Fitting a minibinder to a DUF3467 domain

An oily patch surrounded by charges asks two things of a binder. It must cover the nonpolar side chains closely, and it must offer partners to any polar groups it takes away from water. That is the problem at this site on a DUF3467 domain-containing protein from Rhodospirillales. The structures and binding effects described here all come from computation; none was measured in a laboratory.

The target sequence: MGSDVVIEKEMGISHTEFFRNIPRVLGEDFSKQTDRVILEGDDKSLVISISEQGERRIALFVLPVTCVTLTFKGYGEAEITKTIKAFDRAFQRGGG

The starting minibinder, 90 residues in four helices: PSAYERFYRLLKRFEDEVRRLEESGRIDEEMRKTLEVIYEGLLELARARGDERAYREAMARIRKRLSKYGSPETTERILEQMRKVIRRLQ

Structure prediction before any mutation:
Amino acid sequence: MGSDVVIEKEMGISHTEFFRNIPRVLGEDFSKQTDRVILEGDDKSLVISISEQGERRIALFVLPVTCVTLTFKGYGEAEITKTIKAFDRAFQRGGG
Amino acid sequence: PSAYERFYRLLKRFEDEVRRLEESGRIDEEMRKTLEVIYEGLLELARARGDERAYREAMARIRKRLSKYGSPETTERILEQMRKVIRRLQ
């Protein structure tokens, strides 16, 4: 049995960008709530939560910042690695 | 101070603040790419100063690059911020 794994990311994205891209990670069978998405499986679950949208100032520029938390329950190490790679790829649009 | 001095002081501040973010580990790849486009774009716009056509063409290129890394809303917000910076240096 895998233990719970929590991964936190501070990302330069808006809530709009998060919800637009998350299907590329989870497919279409996730549950959407105001501040999270939930993917339930057999004896496992993945919850990806977002903070309130913040901002970061760099000189005179103001950019969006959202803290994203991925909580894996019942996932194996290989599945977690694969999902994190898919997540990173989905949110690096200019690279792909 | 001259417009060019004020502009290069802004670029220096921008670079310093980006470096601090990189050292803190609080910068993701999309934000890094966006900041790079902003820096290079400000240089392009400054070089196009006084040339309306060159300025408009540079803005179009910058918009296209920014749209690769962020939402349309974020892209337009950044472009407006860049336009304000260039106006303040004239």
């Amino acid at each position: 049995m895998g233990s719970d794994v929590v991964i936190e990311k501070e990302m330069g994205i808006s809530h709009t960008e998060f919800f637009r891209n998350i299907p590329r990670v989870l497919g279409e069978d996730f549950s959407k709530q105001t501040d999270r998405v939930i993917l339930e499986g057999d004896d496992k679950s993945l919850v990806i939560s977002i903070s309130e949208q913040g901002e970061r100032r760099i000189a005179l520029f103001v950019l969006p910042v959202t803290c994203v938390t991925l909580t894996f329950k019942g996932y194996g190490e290989a599945e977690i690695t694969k999902t994190i790679k898919a997540f990173d790829r989905a949110f690096q649009r200019g690279g792909g | 101070p001259s417009a060019y001095e004020r502009f290069y002081r802004l670029l220096k501040r921008f670079e310093d603040e980006v470096r601090r973010l990189e050292e803190s580990g609080r910068i993701d790849e999309e934000m890094r790419k966006t900041l790079e486009v902003i820096y290079e774009g400000l240089l392009e716009l400054a070089r196009a100063r006084g040339d309306e056509r060159a300025y408009r063409e540079a803005m179009a290129r910058i918009r296209k690059r920014l749209s690769k890394y962020g939402s349309p809303e974020t892209t337009e917000r950044i472009l407006e911020q860049m336009r304000k910076v260039i106006r303040r240096l004239q």

The target's oily patch runs from Ile58 to Leu63, across two strands and the loop joining them. Its polar neighbors include Glu10, Glu17, Arg56 and the stretch from Gln92 to Gly94. Each step mutates the working design, the best binder so far, and mutations always refer to the binder.

Step 1. E30R reverses a charge in helix 2, where Glu30 lies against the target's Gln92 and hydrogen bonds to the backbone of Gln92 and Arg93. The variant is predicted to bind better and becomes the working design. Arg30 bonds to the backbone of target Phe91 instead. A long hydrogen bond donor may be well suited to reaching the carbonyls at the end of that target helix.

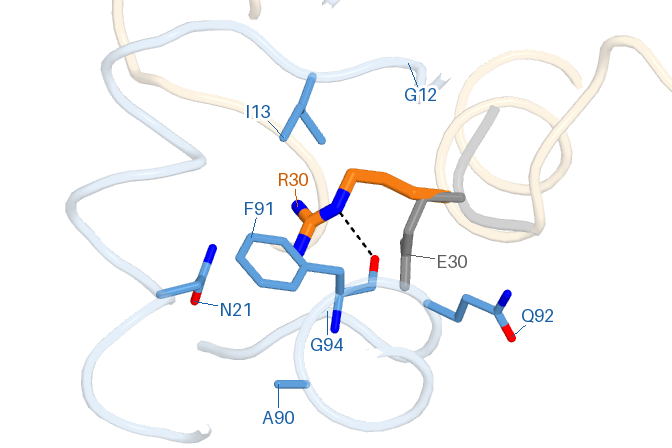
E30R near target Gly12, Phe91 and Gln92, with the old side chain gray, the new one orange and target residues blue. In every panel, a dashed line is a polar contact in that particular model; the discussion ignores those that don't recur across predictions.

Step 2. F14W enlarges a ring in helix 1 that rests on the target's Ile58, Ala59 and Phe61. Predicted binding is worse, so Phe14 stays. Tryptophan keeps Ile58 and Phe61 but loses Ala59, and binder Leu35 parts from target Leu63. The bigger ring probably fits this loop less closely.

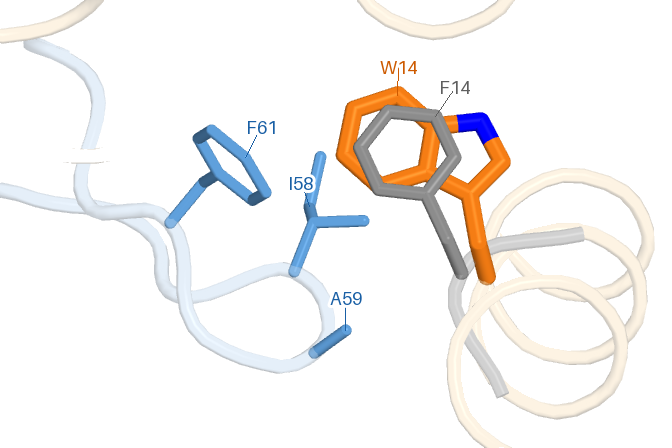
F14W with target Ile58, Ala59 and Phe61.

Step 3. F14H, I38Y and R88W come together. Besides Phe14, they replace Ile38, which touches target Phe61 from helix 2, and Arg88, which grazes target Leu60 from helix 4. This combination is predicted to bind far worse and is dropped. With no reliable model of the complex, the cause is uncertain, though placing more polar rings around Phe61 is a plausible one.

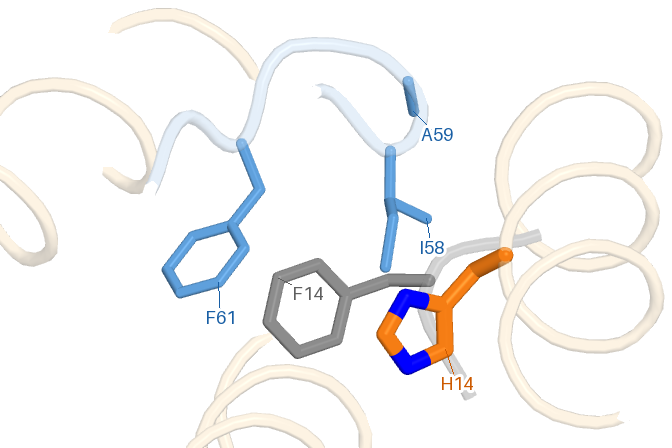
F14H with target Ile58, Ala59 and Phe61.

Step 4. R26T, I38R and R88A revisit Ile38 and Arg88 and alter a loop. There, Arg26 forms a salt bridge with target Glu10 and a backbone hydrogen bond to target Arg56, despite their like charges. The prediction is far worse binding, and the variant is set aside. Its position on the target is unclear. Losing the salt bridge could hurt, as could putting a charge against Phe61.

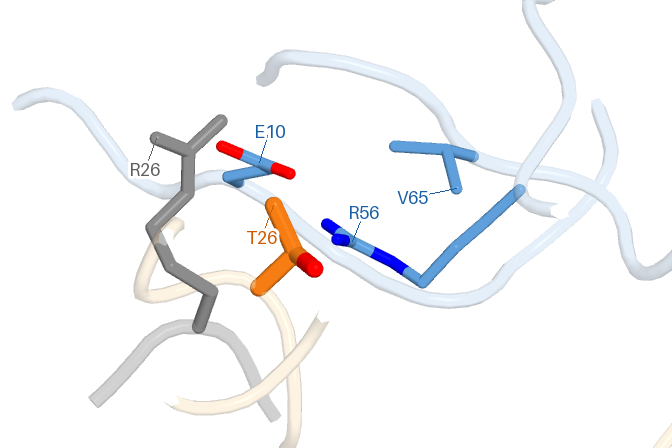
R26T, laid onto the earlier design's pose, with target Glu10, Arg56 and Val65.

Step 5. D28Y, M31L and M82P change three contacting residues. Asp28, in the loop, touches target Met11 and bonds to the backbone of Gly12. Met31 in helix 2 meets target Arg56 and Leu63, and Met82 in helix 4 meets Phe61. Binding is predicted to be far worse, and none is kept. No dependable pose emerges. Proline tends to disrupt helices, making it a suspect, but its effect cannot be separated from the others.

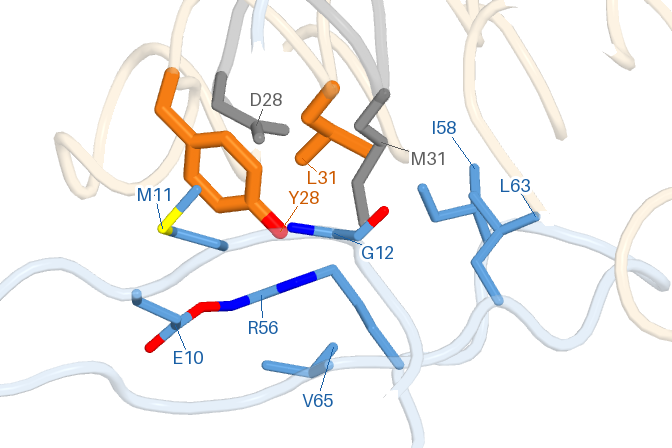
D28Y and M31L with target Met11, Gly12, Arg56 and Leu63.

Step 6. E29Q and Y69N alter Glu29 in helix 2, which leans on target Gln92, and Tyr69 in helix 3, which brushes target Glu17 and Gly94. The variant is predicted to bind about as well, leaving the working design unchanged. Gln29 still meets Gln92, while Asn69 only skims Glu17 and Gln92. Neither the charge nor the ring seems essential at this edge.

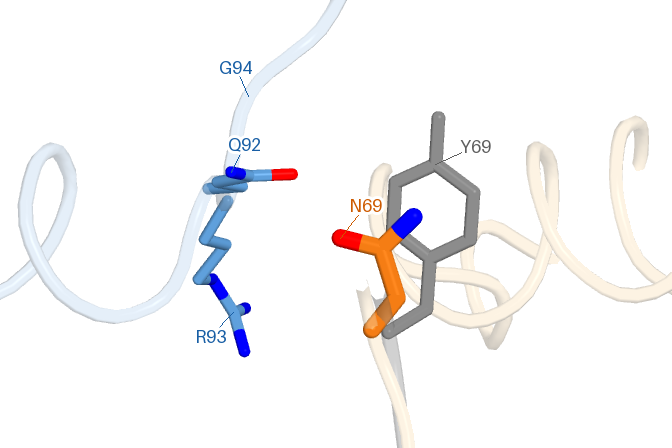
Y69N with target Gln92, Arg93 and Gly94.

Step 7. F14Y adds a hydroxyl to the ring that covers target Ile58, Ala59 and Phe61. Predicted binding hardly moves, and Phe14 is retained. Tyrosine reaches the same residues, although binder Leu21 loses touch with Ile58. The shared ring shape likely does the work, with the hydroxyl merely tolerated.

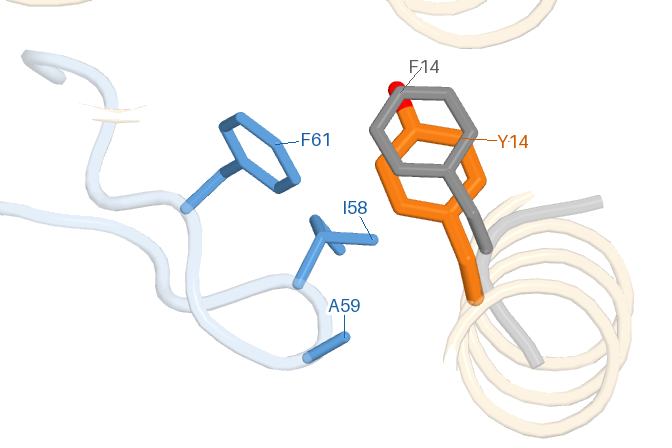
F14Y with target Ile58, Ala59 and Phe61.

Step 8. S24A and M82F replace Ser24 in helix 1, which has no lasting target contact, and Met82, which lies against target Phe61. The pair is predicted to bind better, and both enter the working design. Phe82 keeps the Phe61 contact and binder Ile78 joins it, while Arg26 and Arg30 settle against target Glu10 and Ile13, respectively. Ala24 stays clear of the target. Closer packing around Phe61 may help, as may alanine's preference for helices.

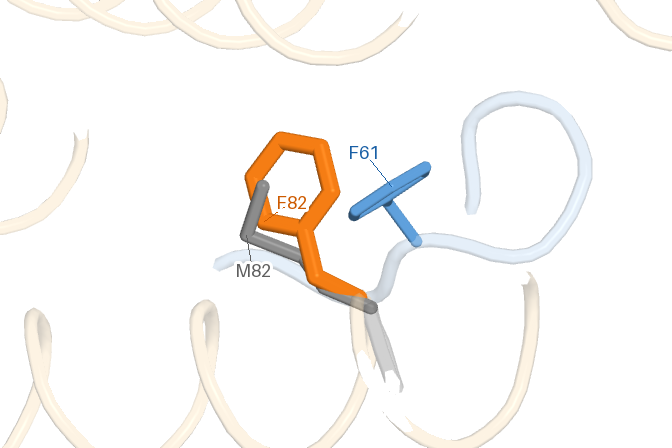
M82F with target Phe61.

Step 9. Q81F puts a ring in helix 4, where Gln81 touches target Phe61 and Val62 and hydrogen bonds to the Val62 backbone. It is predicted to bind far worse, so glutamine remains. Phe81 meets target Leu60 and Phe61 but cannot make that bond. Binder Phe14 also loses Phe61, and Leu35 loses Leu63. The ring probably leaves a backbone group without a partner while unsettling the nearby packing.

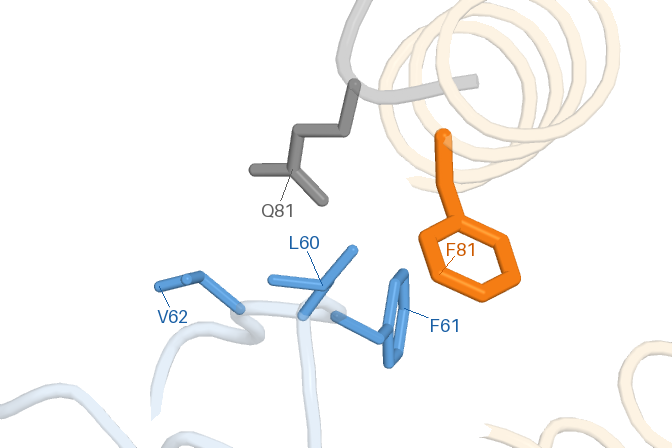
Q81F with target Leu60, Phe61 and Val62.

Step 10. R30Q, L35M and I38V all fall in helix 2. By now Arg30 touches target Ile13 and forms a salt bridge with target Glu17. Leu35 covers target Ile58 and Leu63, and Ile38 meets Phe61. Together the mutations are predicted to bind worse and are discarded. Met35 and Val38 keep their partners, but Gln30 makes only glancing contacts, and binder Thr74 leaves target Pro64. The missing salt bridge is a likely contributor.

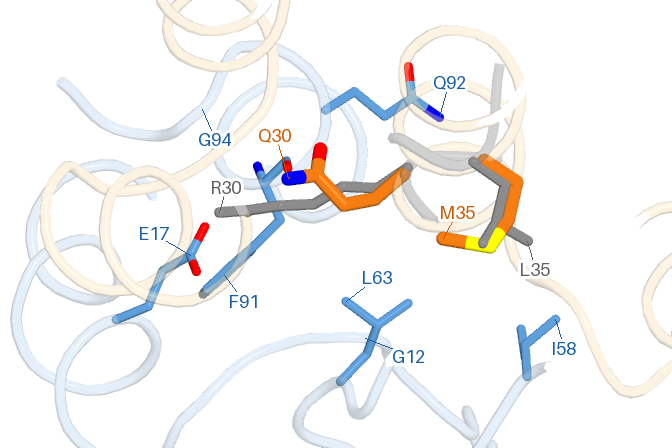
R30Q and L35M with target Glu17, Ile58, Leu63 and Gln92.

Step 11. I38E, L42M and Y69R replace two helix 2 residues that touch target Phe61, plus the tyrosine now skimming target Gln92 and Gly94. The result is far worse predicted binding, and the working design stands. Glu38 and Met42 still reach Phe61, and Arg69 remains peripheral. Binder Ile78 loses target Leu63, and Val85 loses Leu60. A carboxylate shedding water to sit against an oily ring could explain much of the damage.

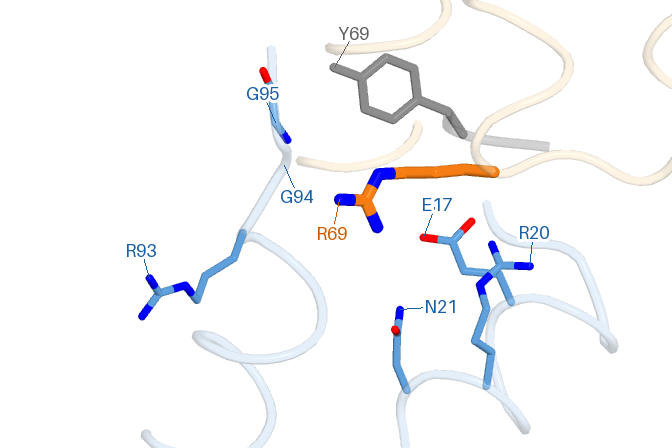
Y69R, with the old binder laid onto the new pose, near target Glu17, Arg93 and Gly94.

Step 12. R13V shortens a helix 1 side chain that rests on target Ala59. This is predicted to bind much the same and is not adopted. Valine keeps the contact, suggesting that Ala59 needs only a little nonpolar surface here and gains little from the charge.

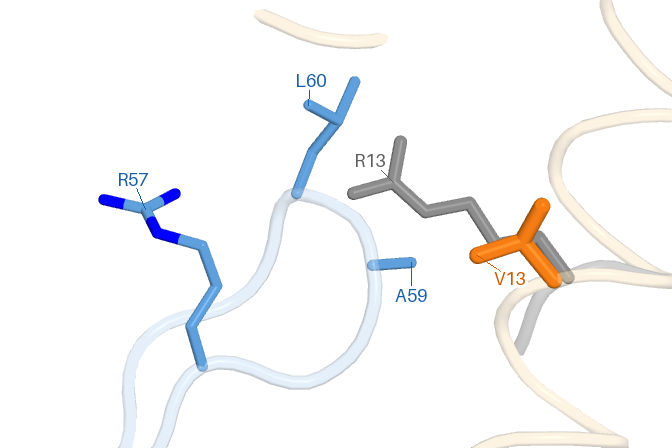
R13V with target Arg57, Ala59 and Leu60.

Step 13. E17V and D28N remove two acids. The binder's Glu17, in helix 1, touches target Ile58 and bonds to the Ala59 backbone, while Asp28 touches target Met11 and bonds to Gly12. The variant is predicted to bind far worse and goes no further. Val17 keeps Ile58 but cannot form the hydrogen bond, and Asn28 has no steady partner. Either lost attachment could account for the decline.

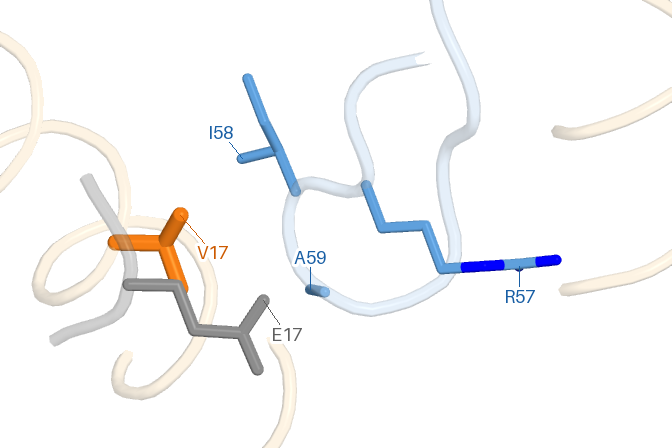
E17V with target Arg57, Ile58 and Ala59.

Step 14. E73D and F82V shrink two helix 4 residues: Glu73, which grazes target Thr16, and Phe82, which meets target Phe61. Predicted binding is about level, so neither is carried forward. Asp73 makes no lasting contact. Val82 still touches Phe61, though binder Ile78 no longer does. Position 82 apparently can do without a ring, which cautions against crediting step 8 to phenylalanine alone.

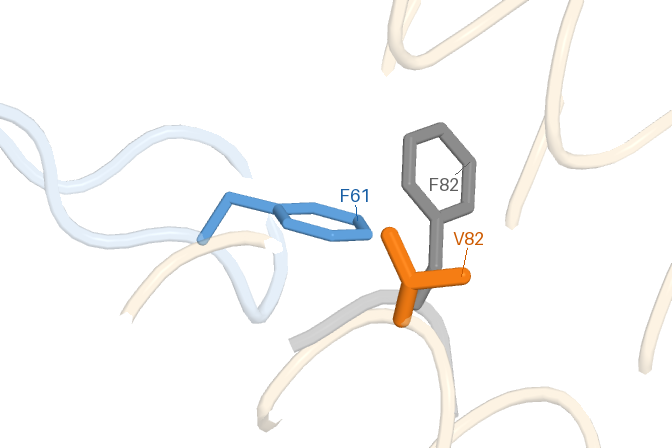
F82V with target Phe61.

Step 15. E17D, D28P and R32K change the acids bonded to the backbone of target Ala59 and Gly12, along with a helix 2 arginine that has no steady target contact. The trio is predicted to bind better and joins the working design. Asp17 preserves the Ile58 contact and Ala59 bond, and Lys32 stays off the target. Pro28 lies along target Glu10, Met11 and Gly12, while Arg30 takes over bonding to Gly12. Proline may stiffen the loop in a useful shape, though no mutation here is tested alone.

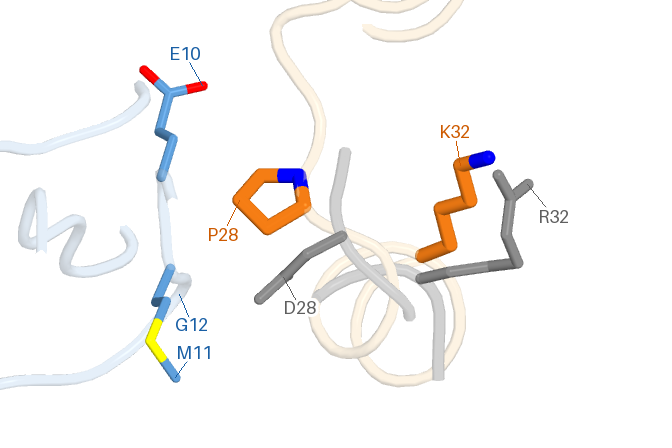
D28P and R32K with target Glu10, Met11 and Gly12.

Step 16. F14L swaps the ring spanning target Ile58, Ala59 and Phe61 for a branched chain. Leucine is predicted to bind worse, and Phe14 stays. It touches Ile58 and Ala59 but misses Phe61, so being hydrophobic seems insufficient without the ring's reach.

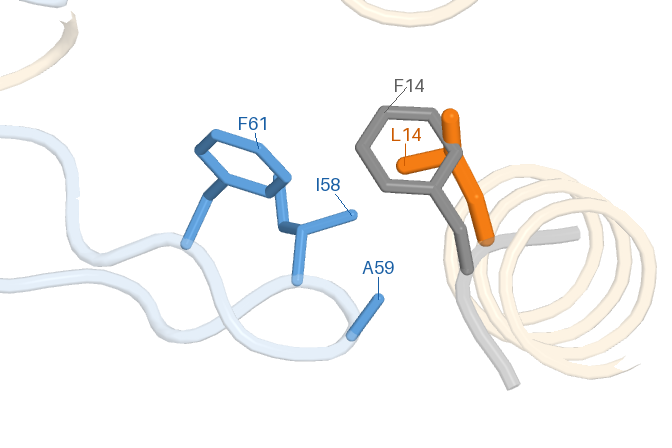
F14L with target Ile58, Ala59 and Phe61.

Step 17. D17E, P28T and E73M replace Asp17 at target Ile58 and Ala59, Pro28 along target Glu10 to Gly12, and Glu73, which now forms a salt bridge with target Arg20. Predicted binding is far worse, and all three are dropped. The restored glutamate keeps the aspartate's contacts, but Thr28 loses steady contact with the target. Met73 trades the salt bridge for a touch on target Thr16, and binder Arg30 loses its bond to Phe91. The losses point more toward positions 28 and 73 than toward 17.

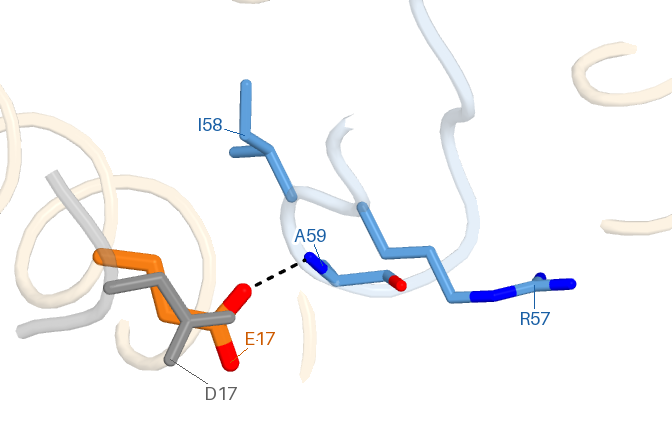
D17E with target Arg57, Ile58 and Ala59.

Step 18. F14D puts a small acid in place of the ring on target Ile58, Ala59 and Phe61. It is predicted to bind far worse and is not kept. The complex can no longer be modelled with confidence. Aspartate probably both uncovers the oily patch and brings an unpaired charge to it.

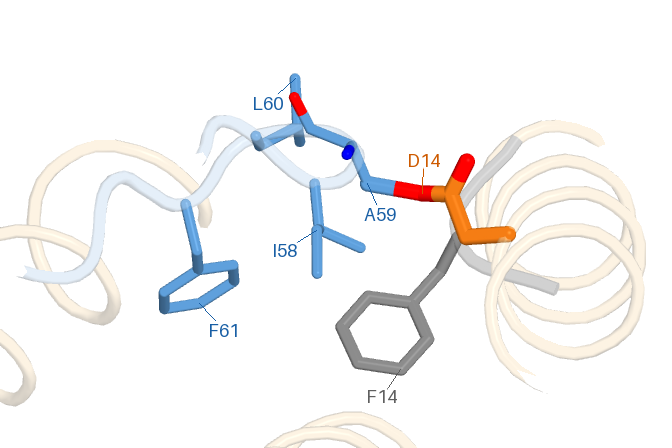
F14D with target Ile58, Ala59, Leu60 and Phe61.

The best design overall comes from step 15 and carries E17D, S24A, D28P, E30R, R32K and M82F. It is predicted to bind far better than the starting design, with a confidently modelled interface.

Its sequence: PSAYERFYRLLKRFEDDVRRLEEAGRIPERMKKTLEVIYEGLLELARARGDERAYREAMARIRKRLSKYGSPETTERILEQFRKVIRRLQ

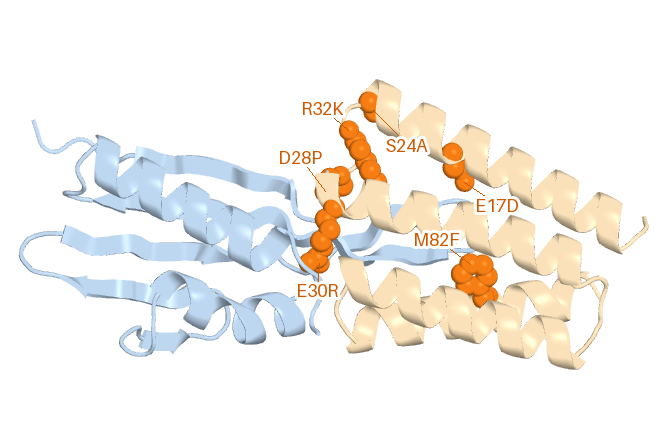
The whole final complex, with the target pale blue, the binder pale orange and side chains that differ from the start as orange spheres.

The predictions favor a binder that encloses the target's Ile58, Phe61 and Leu63 in nonpolar side chains. Binder position 14 does best with phenylalanine or tyrosine. Leu21, Met31, Leu35, Ile38, Leu42, Ile78 and Phe82 complete the cover, with some freedom of size at 82.

Around that core, the models favor partners for the target's backbone: an acid at binder position 17 for Ala59, glutamine at 81 for Val62, and arginine at 30 for Gly12 and Phe91. Binder Arg26, Arg30 and Glu73 pair with target Glu10, Glu17 and Arg20, respectively, and Pro28 fits along Glu10 to Gly12. Positions 13, 29 and 69 look more forgiving.

The clearest things to avoid are an oversized, undersized or acidic side chain at 14 and phenylalanine at 81. Charges at 38, proline within helix 4 and losing the acid at 17 also look risky, though those warnings come only from combined mutations.